Design review of a minibinder against NikD

The surface that this binder covered on NikD, the ATP-binding protein of a bacterial nickel import system, was a patch of strands and neighbouring loops with a short piece of helix at one edge. Hydrophobic side chains lay on the strands, with prolines and polar and charged groups around them. The binder was a helical miniprotein of 94 residues, and a script made each edit on the current lead, the best design up to that point. All structures and outcomes described here were predicted by computation, and none was measured in an experiment.

Target sequence: MNQPLLSIQGLSVDYVTNQDVFRAVDKVDLDIADNEIVGLAGESGCGKSTLAYSVLNLHRPPAFITQGQIRYRDTSVLDLPTASLDRFRWNEVGMVFQSAMNSLNPVVRIDRQFLDVLHAHTDLTREAALARAEDMMRLVDIPVSRLRDYPHQCSGGMRQRIVMAICLALEPRLIIMDEPTTALDVVVQREILQQIHELKQRLGFSVLFITHDLALMLQFCDRIGIMRQGRILEMGSRDDILHRPQNAYTCQLLDAIPGRHLFGRTWQWNQTEEAAL

Starting binder sequence: SLERQVENVEEAIKDVKEELETGDYDPDVYHEIQRKQRNADYLAELFSYIVKVVRAIYAGDPEKAREAAKELLEFLEKALEEVKEKLRKEEEKQ

Predicted complex (target, then binder):
């Protein structure tokens, strides 16, 4: 029996304010297999980021996990003691926050930010940690000389790749990407997503990709979930979501995509281009 | 285990009593109480008491927070007795 890498079962998250209790995530089920890219699409405020934070058990007041379970392989994440949870958060799962440019400290050189992460989460010597940082920069096709730069000396696309490189330095099996490309132009977005796809094929990690941009998901993800008002309304393969949507909200989101009727004929690396060779 | 559940409830009682003594109410205390007891049979009822405390804290109403914390404390003391009784019955079956 193939066990999923991550299994979210009946998860609910409530926010407690002075006025009311608001359910941001409502009995959500979600599985992610090894080496799989799963996307979550929906409008702002639909619960996507709240769900992502739940995977790492990152919620603090006012957010409470009130129902459900999260399993990472054989481990119940919500039952981990603090020390085990800290190791899980960095050594098994990487998270790329909503704005990659805000993930790097602008007054700290890039090499120091690598070393801070590696020092906090590994037993590597300073020399070995710097060698790892150099390897990760090569992995994302950035000259190692850039390690001496500050983030403002790098383009937005370069900063995104550097954040990914820092995340990969701990060799995670799952990477959560929360709106990782929003600030980038369309060409740069595609280049970065193509690189992530290639790295995923080489390294075998899985991805939970969160964005409101369904068009990007149709190009990047293996399976796509459509989320609204704290619920996953529809989950299916990229092909099923594009050609056989079952939910009216899914259809509404698809209808907003310019040129949607062309996607199935010109899809880059999974269908049309392979067949045209 | 039932032994760990007893320990978690005892710790929660201690934490709530400290909050009542100081009058300084920290939402993180109640979040941790709920987190550690997430597998308890009474979780939904426990959360209803926690909600009252947390809402009073965010409303900036220390009198309501004190009243809600006392209700939570009474609930936790009852829950402790119930968990201890379950543990005693389990030990008798051995």
């Amino acid at each position: 029996m193939n066990q999923p890498l991550l299994s979210i079962q009946g998860l609910s998250v409530d926010y407690v304010t002075n006025q009311d209790v608001f359910r941001a995530v409502d009995k959500v089920d979600l599985d992610i297999a090894d080496n799989e890219i799963v996307g979550l699409a929906g409008e702002s405020g639909c619960g996507k980021s709240t769900l992502a934070y739940s995977v790492l058990n990152l919620h603090r007041p006012p957010a409470f996990i009130t129902q459900g379970q999260i399993r990472y392989r054989d481990t119940s994440v919500l039952d981990l003691p603090t020390a085990s949870l800290d190791r899980f958060r960095w050594n098994e799962v990487g998270m790329v926050f909503q704005s990659a440019m805000n993930s790097l400290n602008p007054v700290v050189r890039i090499d120091r930010q690598f070393l801070d992460v590696l020092h906090a989460h590994t037993d590597l010597t300073r020399e070995a940690a710097l060698a790892r940082a150099e390897d990760m920069m090569r992995l994302v096709d950035i000259p190692v000389s850039r390690l001496r730069d500050y983030p403002h000396q790098c383009s937005g696309g370069m900063r995104q790749r550097i954040v990914m490189a820092i995340c990969l330095a701990l060799e995670p099996r799952l990477i959560i990407m929360d709106e990782p490309t929003t600030a980038l132009d369309v060409v740069v977005q595609r280049e970065i997503l193509q690189q992530i796809h290639e790295l995923k094929q080489r390294l075998g990690f899985s991805v939970l990709f969160i964005t409101h941009d369904l068009a990007l998901m149709l190009q990047f993800c293996d399976r796509i979930g459509i989320m609204r008002q704290g619920r996953i309304l529809e989950m299916g393969s990229r092909d099923d979501i594009l050609h056989r949507p079952q939910n009216a909200y899914t259809c509404q989101l698809l209808d907003a995509i310019p040129g949607r009727h062309l996607f199935g004929r010109t899809w880059q690396w999974n269908q049309t281009e392979e067949a045209a060779l | 285990s039932l032994e760990r559940q007893v320990e978690n409830v005892e710790e929660a009682i201690k934490d709530v009593k400290e909050e009542l003594e100081t009058g300084d109410y920290d939402p993180d205390v109640y979040h941790e109480i709920q987190r550690k007891q997430r597998n308890a049979d009474y979780l939904a009822e426990l959360f209803s008491y926690i909600v009252k405390v947390v809402r009073a804290i965010y409303a900036g109403d220390p009198e309501k927070a004190r009243e809600a914390a006392k209700e939570l404390l009474e609930f936790l003391e009852k829950a402790l007795e119930e968990v201890k009784e379950k543990l005693r019955k389990e030990e008798e079956k051995q």

In the starting model, the binder's second helix lay along the target stretch from Arg60 to Ile65. The loop after that helix reached target Gly68, Gln69, Leu78 and Asp79. The third helix covered target strand residues Asp14, Val16, Val21, Phe64 and Thr66 and extended to the loops carrying Asn18 and Pro62.

The first variant carried D28V, in the second helix, where binder Asp28 had formed a salt bridge with target Arg60 and rested against Pro61. It was predicted to bind far worse than the starting design. The binder could not be placed reliably, so no contacts could be assigned to valine. Loss of the charge pair was a likely cause, and a beta-branched side chain may also have suited the helix poorly.

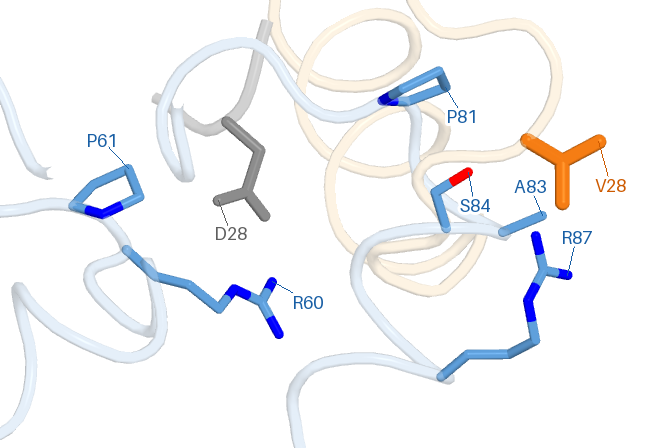
D28V laid onto the earlier design's pose, with the old side chain in gray, the new one in orange and target residues, including Arg60 and Pro61, in blue. In every panel, a dashed line is a polar contact in that particular model; the description keeps to bonds found in a majority of the models.

N39H changed a binder loop residue, Asn39, that had been hydrogen bonded to target Asp79. The edit was predicted to destabilize the complex severely and was dropped. No trustworthy binding arrangement emerged. Histidine can donate a hydrogen bond too, but its larger ring may have been unable to do so from the position that the compact amide had occupied.

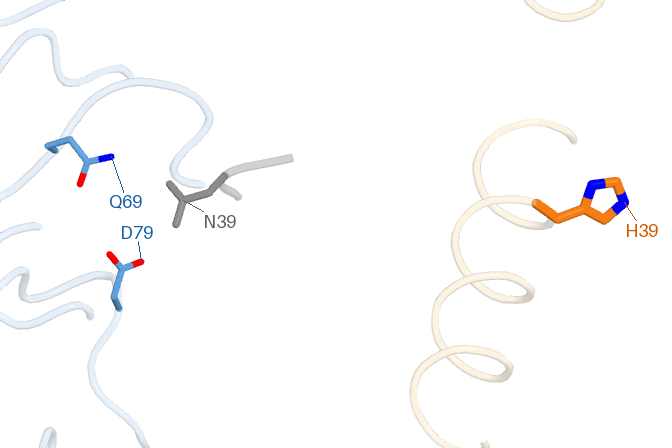
N39H overlaid on the earlier pose, beside target Gln69 and Asp79.

In the third helix, F47E replaced binder Phe47, whose ring had lain across target Asp14, Val16, Phe64 and Thr66. The prediction was for much weaker binding, and the model settled on no dependable complex. Glutamate would have put a negative charge on a largely nonpolar patch and next to the target's Asp14, which probably compounded the loss of the ring.

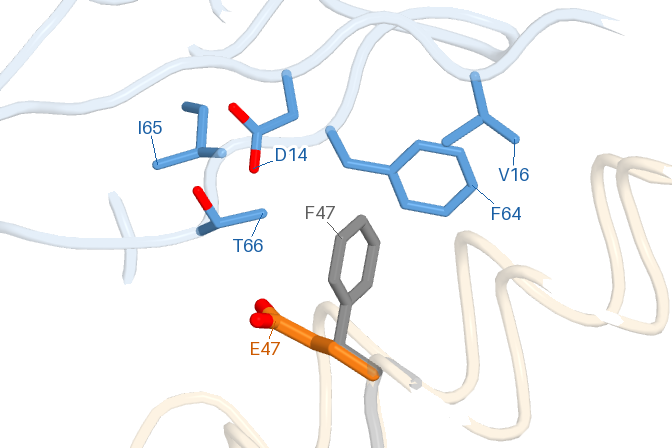
F47E placed on the earlier pose, facing target Asp14, Val16, Phe64 and Thr66.

R55K exchanged one positive side chain for another further along that helix. Binder Arg55 had touched target Val16 and donated a hydrogen bond to the backbone of Gln19. This variant was predicted to bind better, and it became the current lead. Lysine kept the backbone bond but lay against target Asn18 and Asp20 instead of Val16, while binder Tyr58 gained contact with target Thr17. The slimmer side chain may have fitted this loop more easily, with its charge near the acidic Asp20, although no salt bridge was seen.

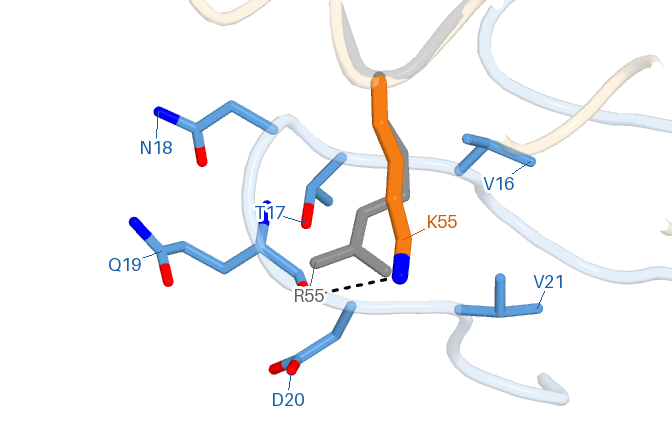
R55K beside the target segment from Val16 to Val21.

K55Y then altered the same position, where binder Lys55 had met target Asn18, Asp20 and the Gln19 backbone. Binding was predicted to weaken greatly, so lysine stayed. The variant had no reliable docked position to inspect. Arginine and lysine both offer a flexible chain with a positive tip, and a rigid, neutral ring presumably could not serve this polar loop in the same way.

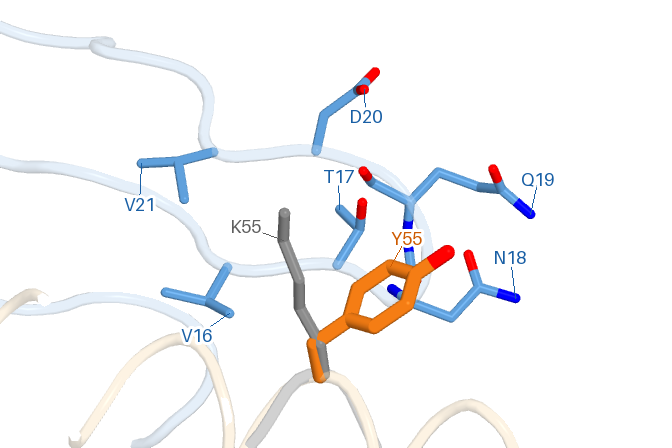
K55Y superimposed on the earlier pose, near target Asn18, Gln19 and Asp20.

With D28Y, an aromatic residue took the place of binder Asp28, the partner of target Arg60 and Pro61. The variant was predicted to bind far worse than the current lead, and its placement on the target was too uncertain to read. A small hydrophobic residue and a large aromatic one had now fared alike here, which suggested that the missing carboxylate was the common cause.

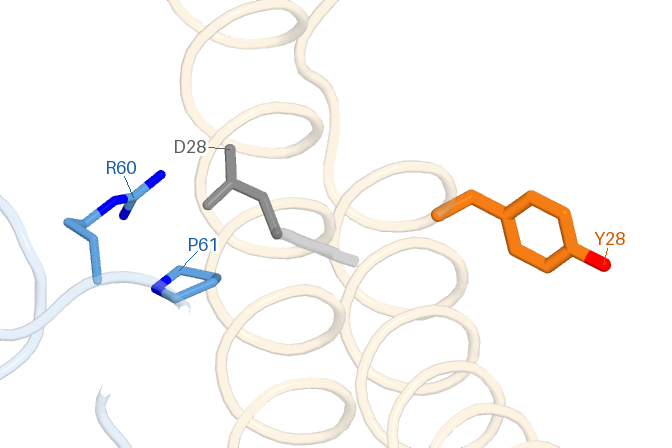
D28Y laid onto the earlier pose, with target Arg60 and Pro61.

D15N removed a charge from the first helix, where binder Asp15 had made no lasting contact with the target. Predicted binding was essentially unchanged, and the edit was not carried forward. Asparagine likewise found no steady partner, as might be expected so far from the interface. A hydrogen bond from binder Arg38 to target Gln69 disappeared without evident cost.

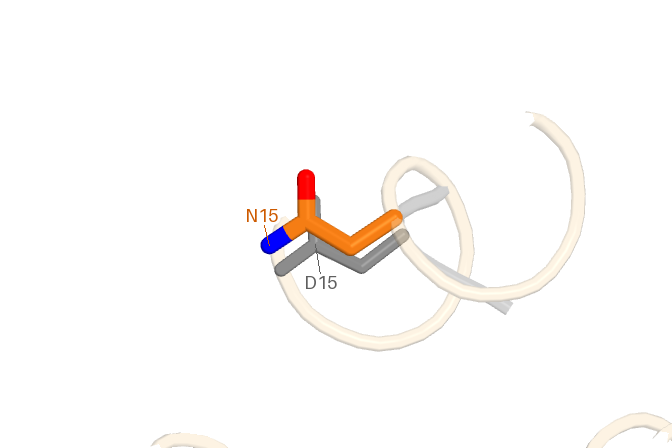
D15N on the binder, with no target residue near enough to be drawn.

The next edit, I50M, fell in the third helix, where binder Ile50 had leaned on target Phe64. It was predicted to weaken binding, and isoleucine was retained. Methionine still reached Phe64, and binder His31 gained a hydrogen bond to the backbone of target His59. However, binder Gln34 lost contact with target Phe64, binder Phe47 with target Asp14, and binder Arg38 its bond to target Gln69. The longer, more flexible side chain may have unsettled the packing around it.

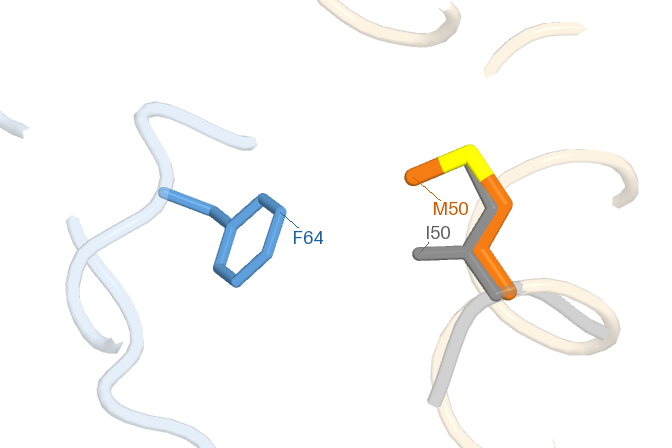
I50M next to target Phe64.

A59D put an acid in the third helix at binder Ala59, which had only grazed target Asn18. The complex was predicted to be less stable, so the current lead stood. Aspartate formed a hydrogen bond with Asn18, and binder His31 formed one with the target His59 backbone, while binder Arg38 lost its bond to target Gln69. These contacts did not readily explain the result. One possibility was that partly burying a charge cost more than the new bonds returned.

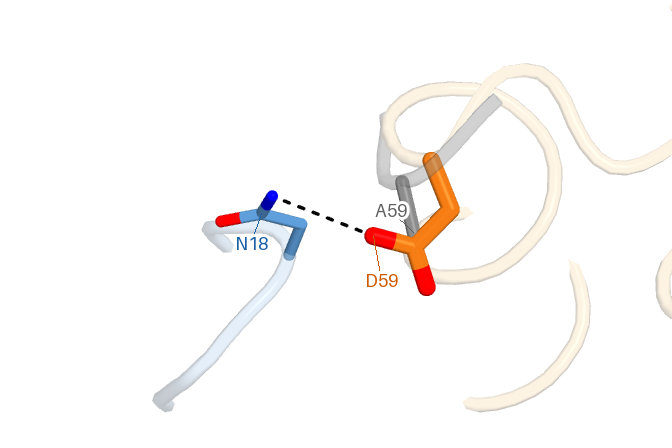
A59D next to target Asn18.

F47G removed the side chain with which binder Phe47 had covered target Asp14, Val16, Phe64 and Thr66. A large loss of binding was predicted, and no credible bound arrangement was found. Because glycine added no charge, this result and that of F47E together pointed to the ring's packing as important. Glycine may also have loosened the third helix.

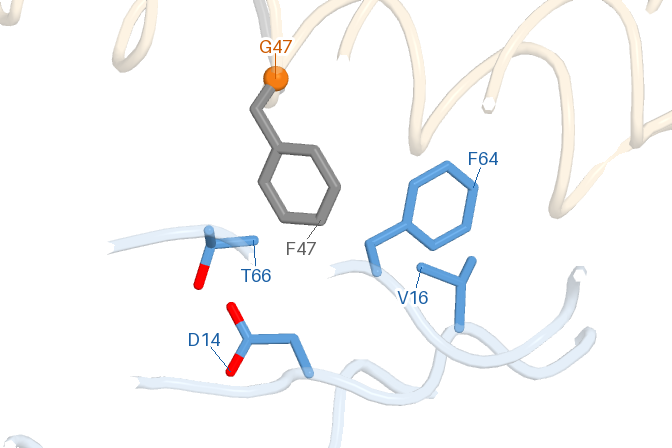
F47G overlaid on the earlier pose, opposite target Asp14, Val16, Phe64 and Thr66.

H31N shortened a residue in the second helix. Binder His31 had nestled among target Arg60, Pro61 and Phe64 and hydrogen bonded to the backbone of Ala63. The edit was predicted to destabilize the complex greatly and was set aside. Asparagine touched Pro61 and Phe64 but lost both Arg60 and the backbone bond. Binder Gln34 also let go of target Phe64 and Ile65, and binder Arg38 of target Gln69. New contacts from binder Arg35 to the target Leu78 backbone and from binder Val54 to target Phe64 did not compensate. The histidine ring probably supplied both the bulk and the reach that this site needed.

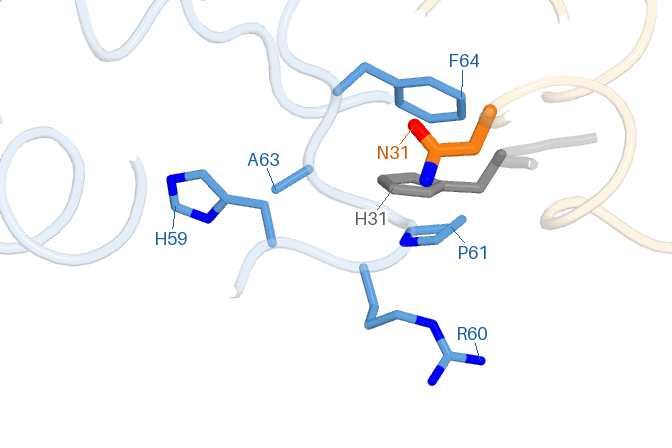
H31N among target His59, Arg60, Pro61, Ala63 and Phe64.

One turn earlier, P27N replaced binder Pro27, which had sat against target Pro61. This variant was predicted to bind much worse and was not kept. Asparagine still touched Pro61, but in the binder loop Arg38 lost hydrogen bonds to the target Gly68 backbone and to Gln69, and Asn39 lost one to Gln69. The local contact explained little. Proline's rigidity may have helped to set the angle of the second helix and thus the position of the loop beyond it.

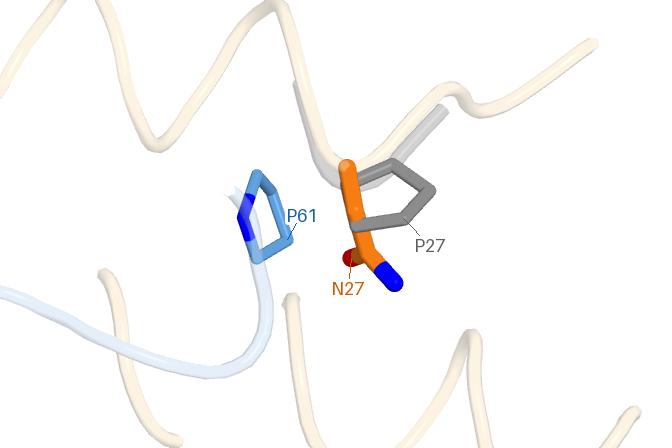
P27N against target Pro61.

Q34H introduced a ring later in the second helix, where binder Gln34 had touched target Phe64 and hydrogen bonded to the Ile65 backbone. It was predicted to stabilize the complex, and the variant became the current lead. Histidine gave up the backbone bond and lay against both Phe64 and Thr66. Binder Arg38 and Asn39 lost their bonds to target Gln69, and binder Tyr58 its contact with target Thr17. Broader packing of a flat ring on the strand plausibly outweighed those losses.

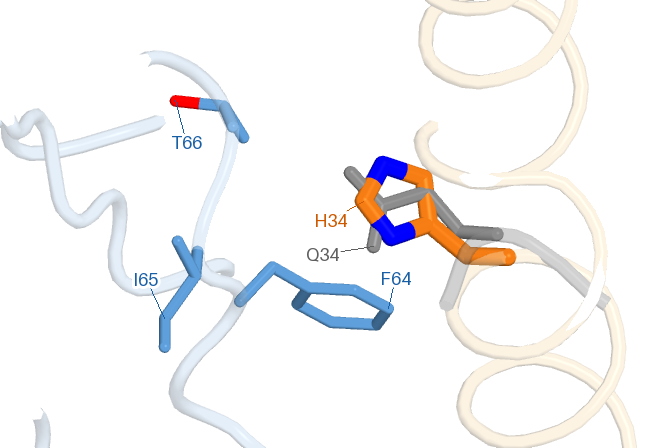
Q34H alongside target Phe64, Ile65 and Thr66.

Q5H changed binder Gln5, a first-helix residue with no persistent target contact. Predicted binding stayed about level with that of the current lead, and glutamine was kept. Histidine made no steady contact either, probably because the position lay too far from the target.

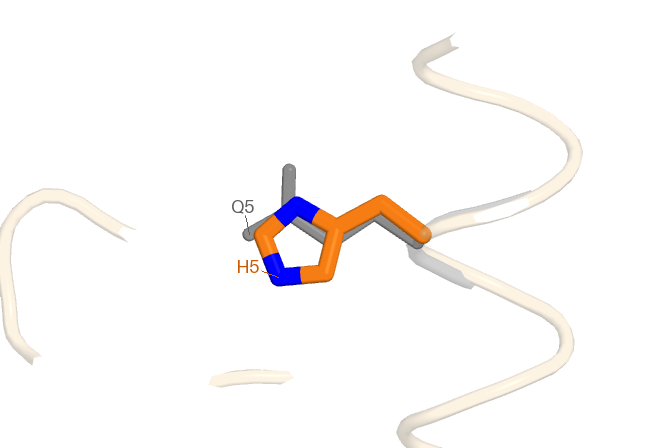
Q5H on the binder, with no target residue within drawing distance.

The best design overall was R55K+Q34H. It was predicted to bind far better than the starting design, and its interface was modelled with confidence.

Final binder sequence: SLERQVENVEEAIKDVKEELETGDYDPDVYHEIHRKQRNADYLAELFSYIVKVVKAIYAGDPEKAREAAKELLEFLEKALEEVKEKLRKEEEKQ

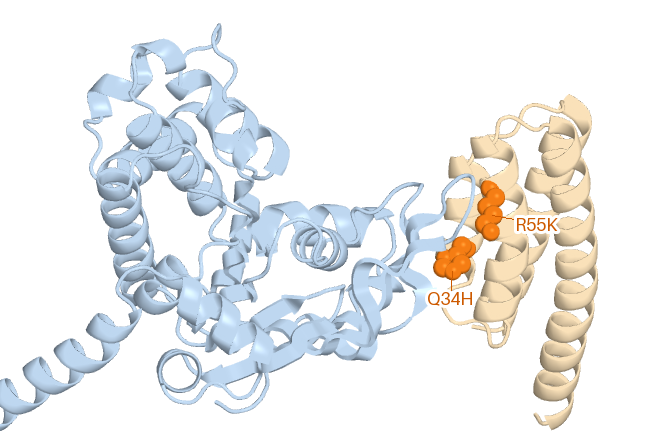
The whole final complex, with the target in pale blue, the binder in pale orange and the side chains changed by R55K+Q34H as orange spheres.

Taken together, the predictions favored a binder that covered target Val16 and Phe64 with nonpolar side chains, with phenylalanine at binder position 47 and isoleucine rather than methionine at 50. Binder Val51, Val54 and Tyr58 extended that face but were never varied. On the second helix, the predictions favored proline at 27 against target Pro61, aspartate at 28 to pair with target Arg60, and histidines at 31 and 34 against target Phe64. At the edges, they favored a small amide at 39, which met target Asp79 alongside the unvaried binder Arg38, and a flexible positive residue at 55, with lysine ahead of arginine.

The changes to avoid, by the same predictions, were removing the charge at binder position 28, giving up the ring at 27, 31 or 47, putting a ring at 39 or 55, and adding an acid at 59. The edits tried on the first helix made no appreciable difference. Hydrogen bonds alone were a poor guide to this surface, since A59D added some and was predicted to weaken binding, whereas Q34H traded some for packing and was predicted to strengthen it.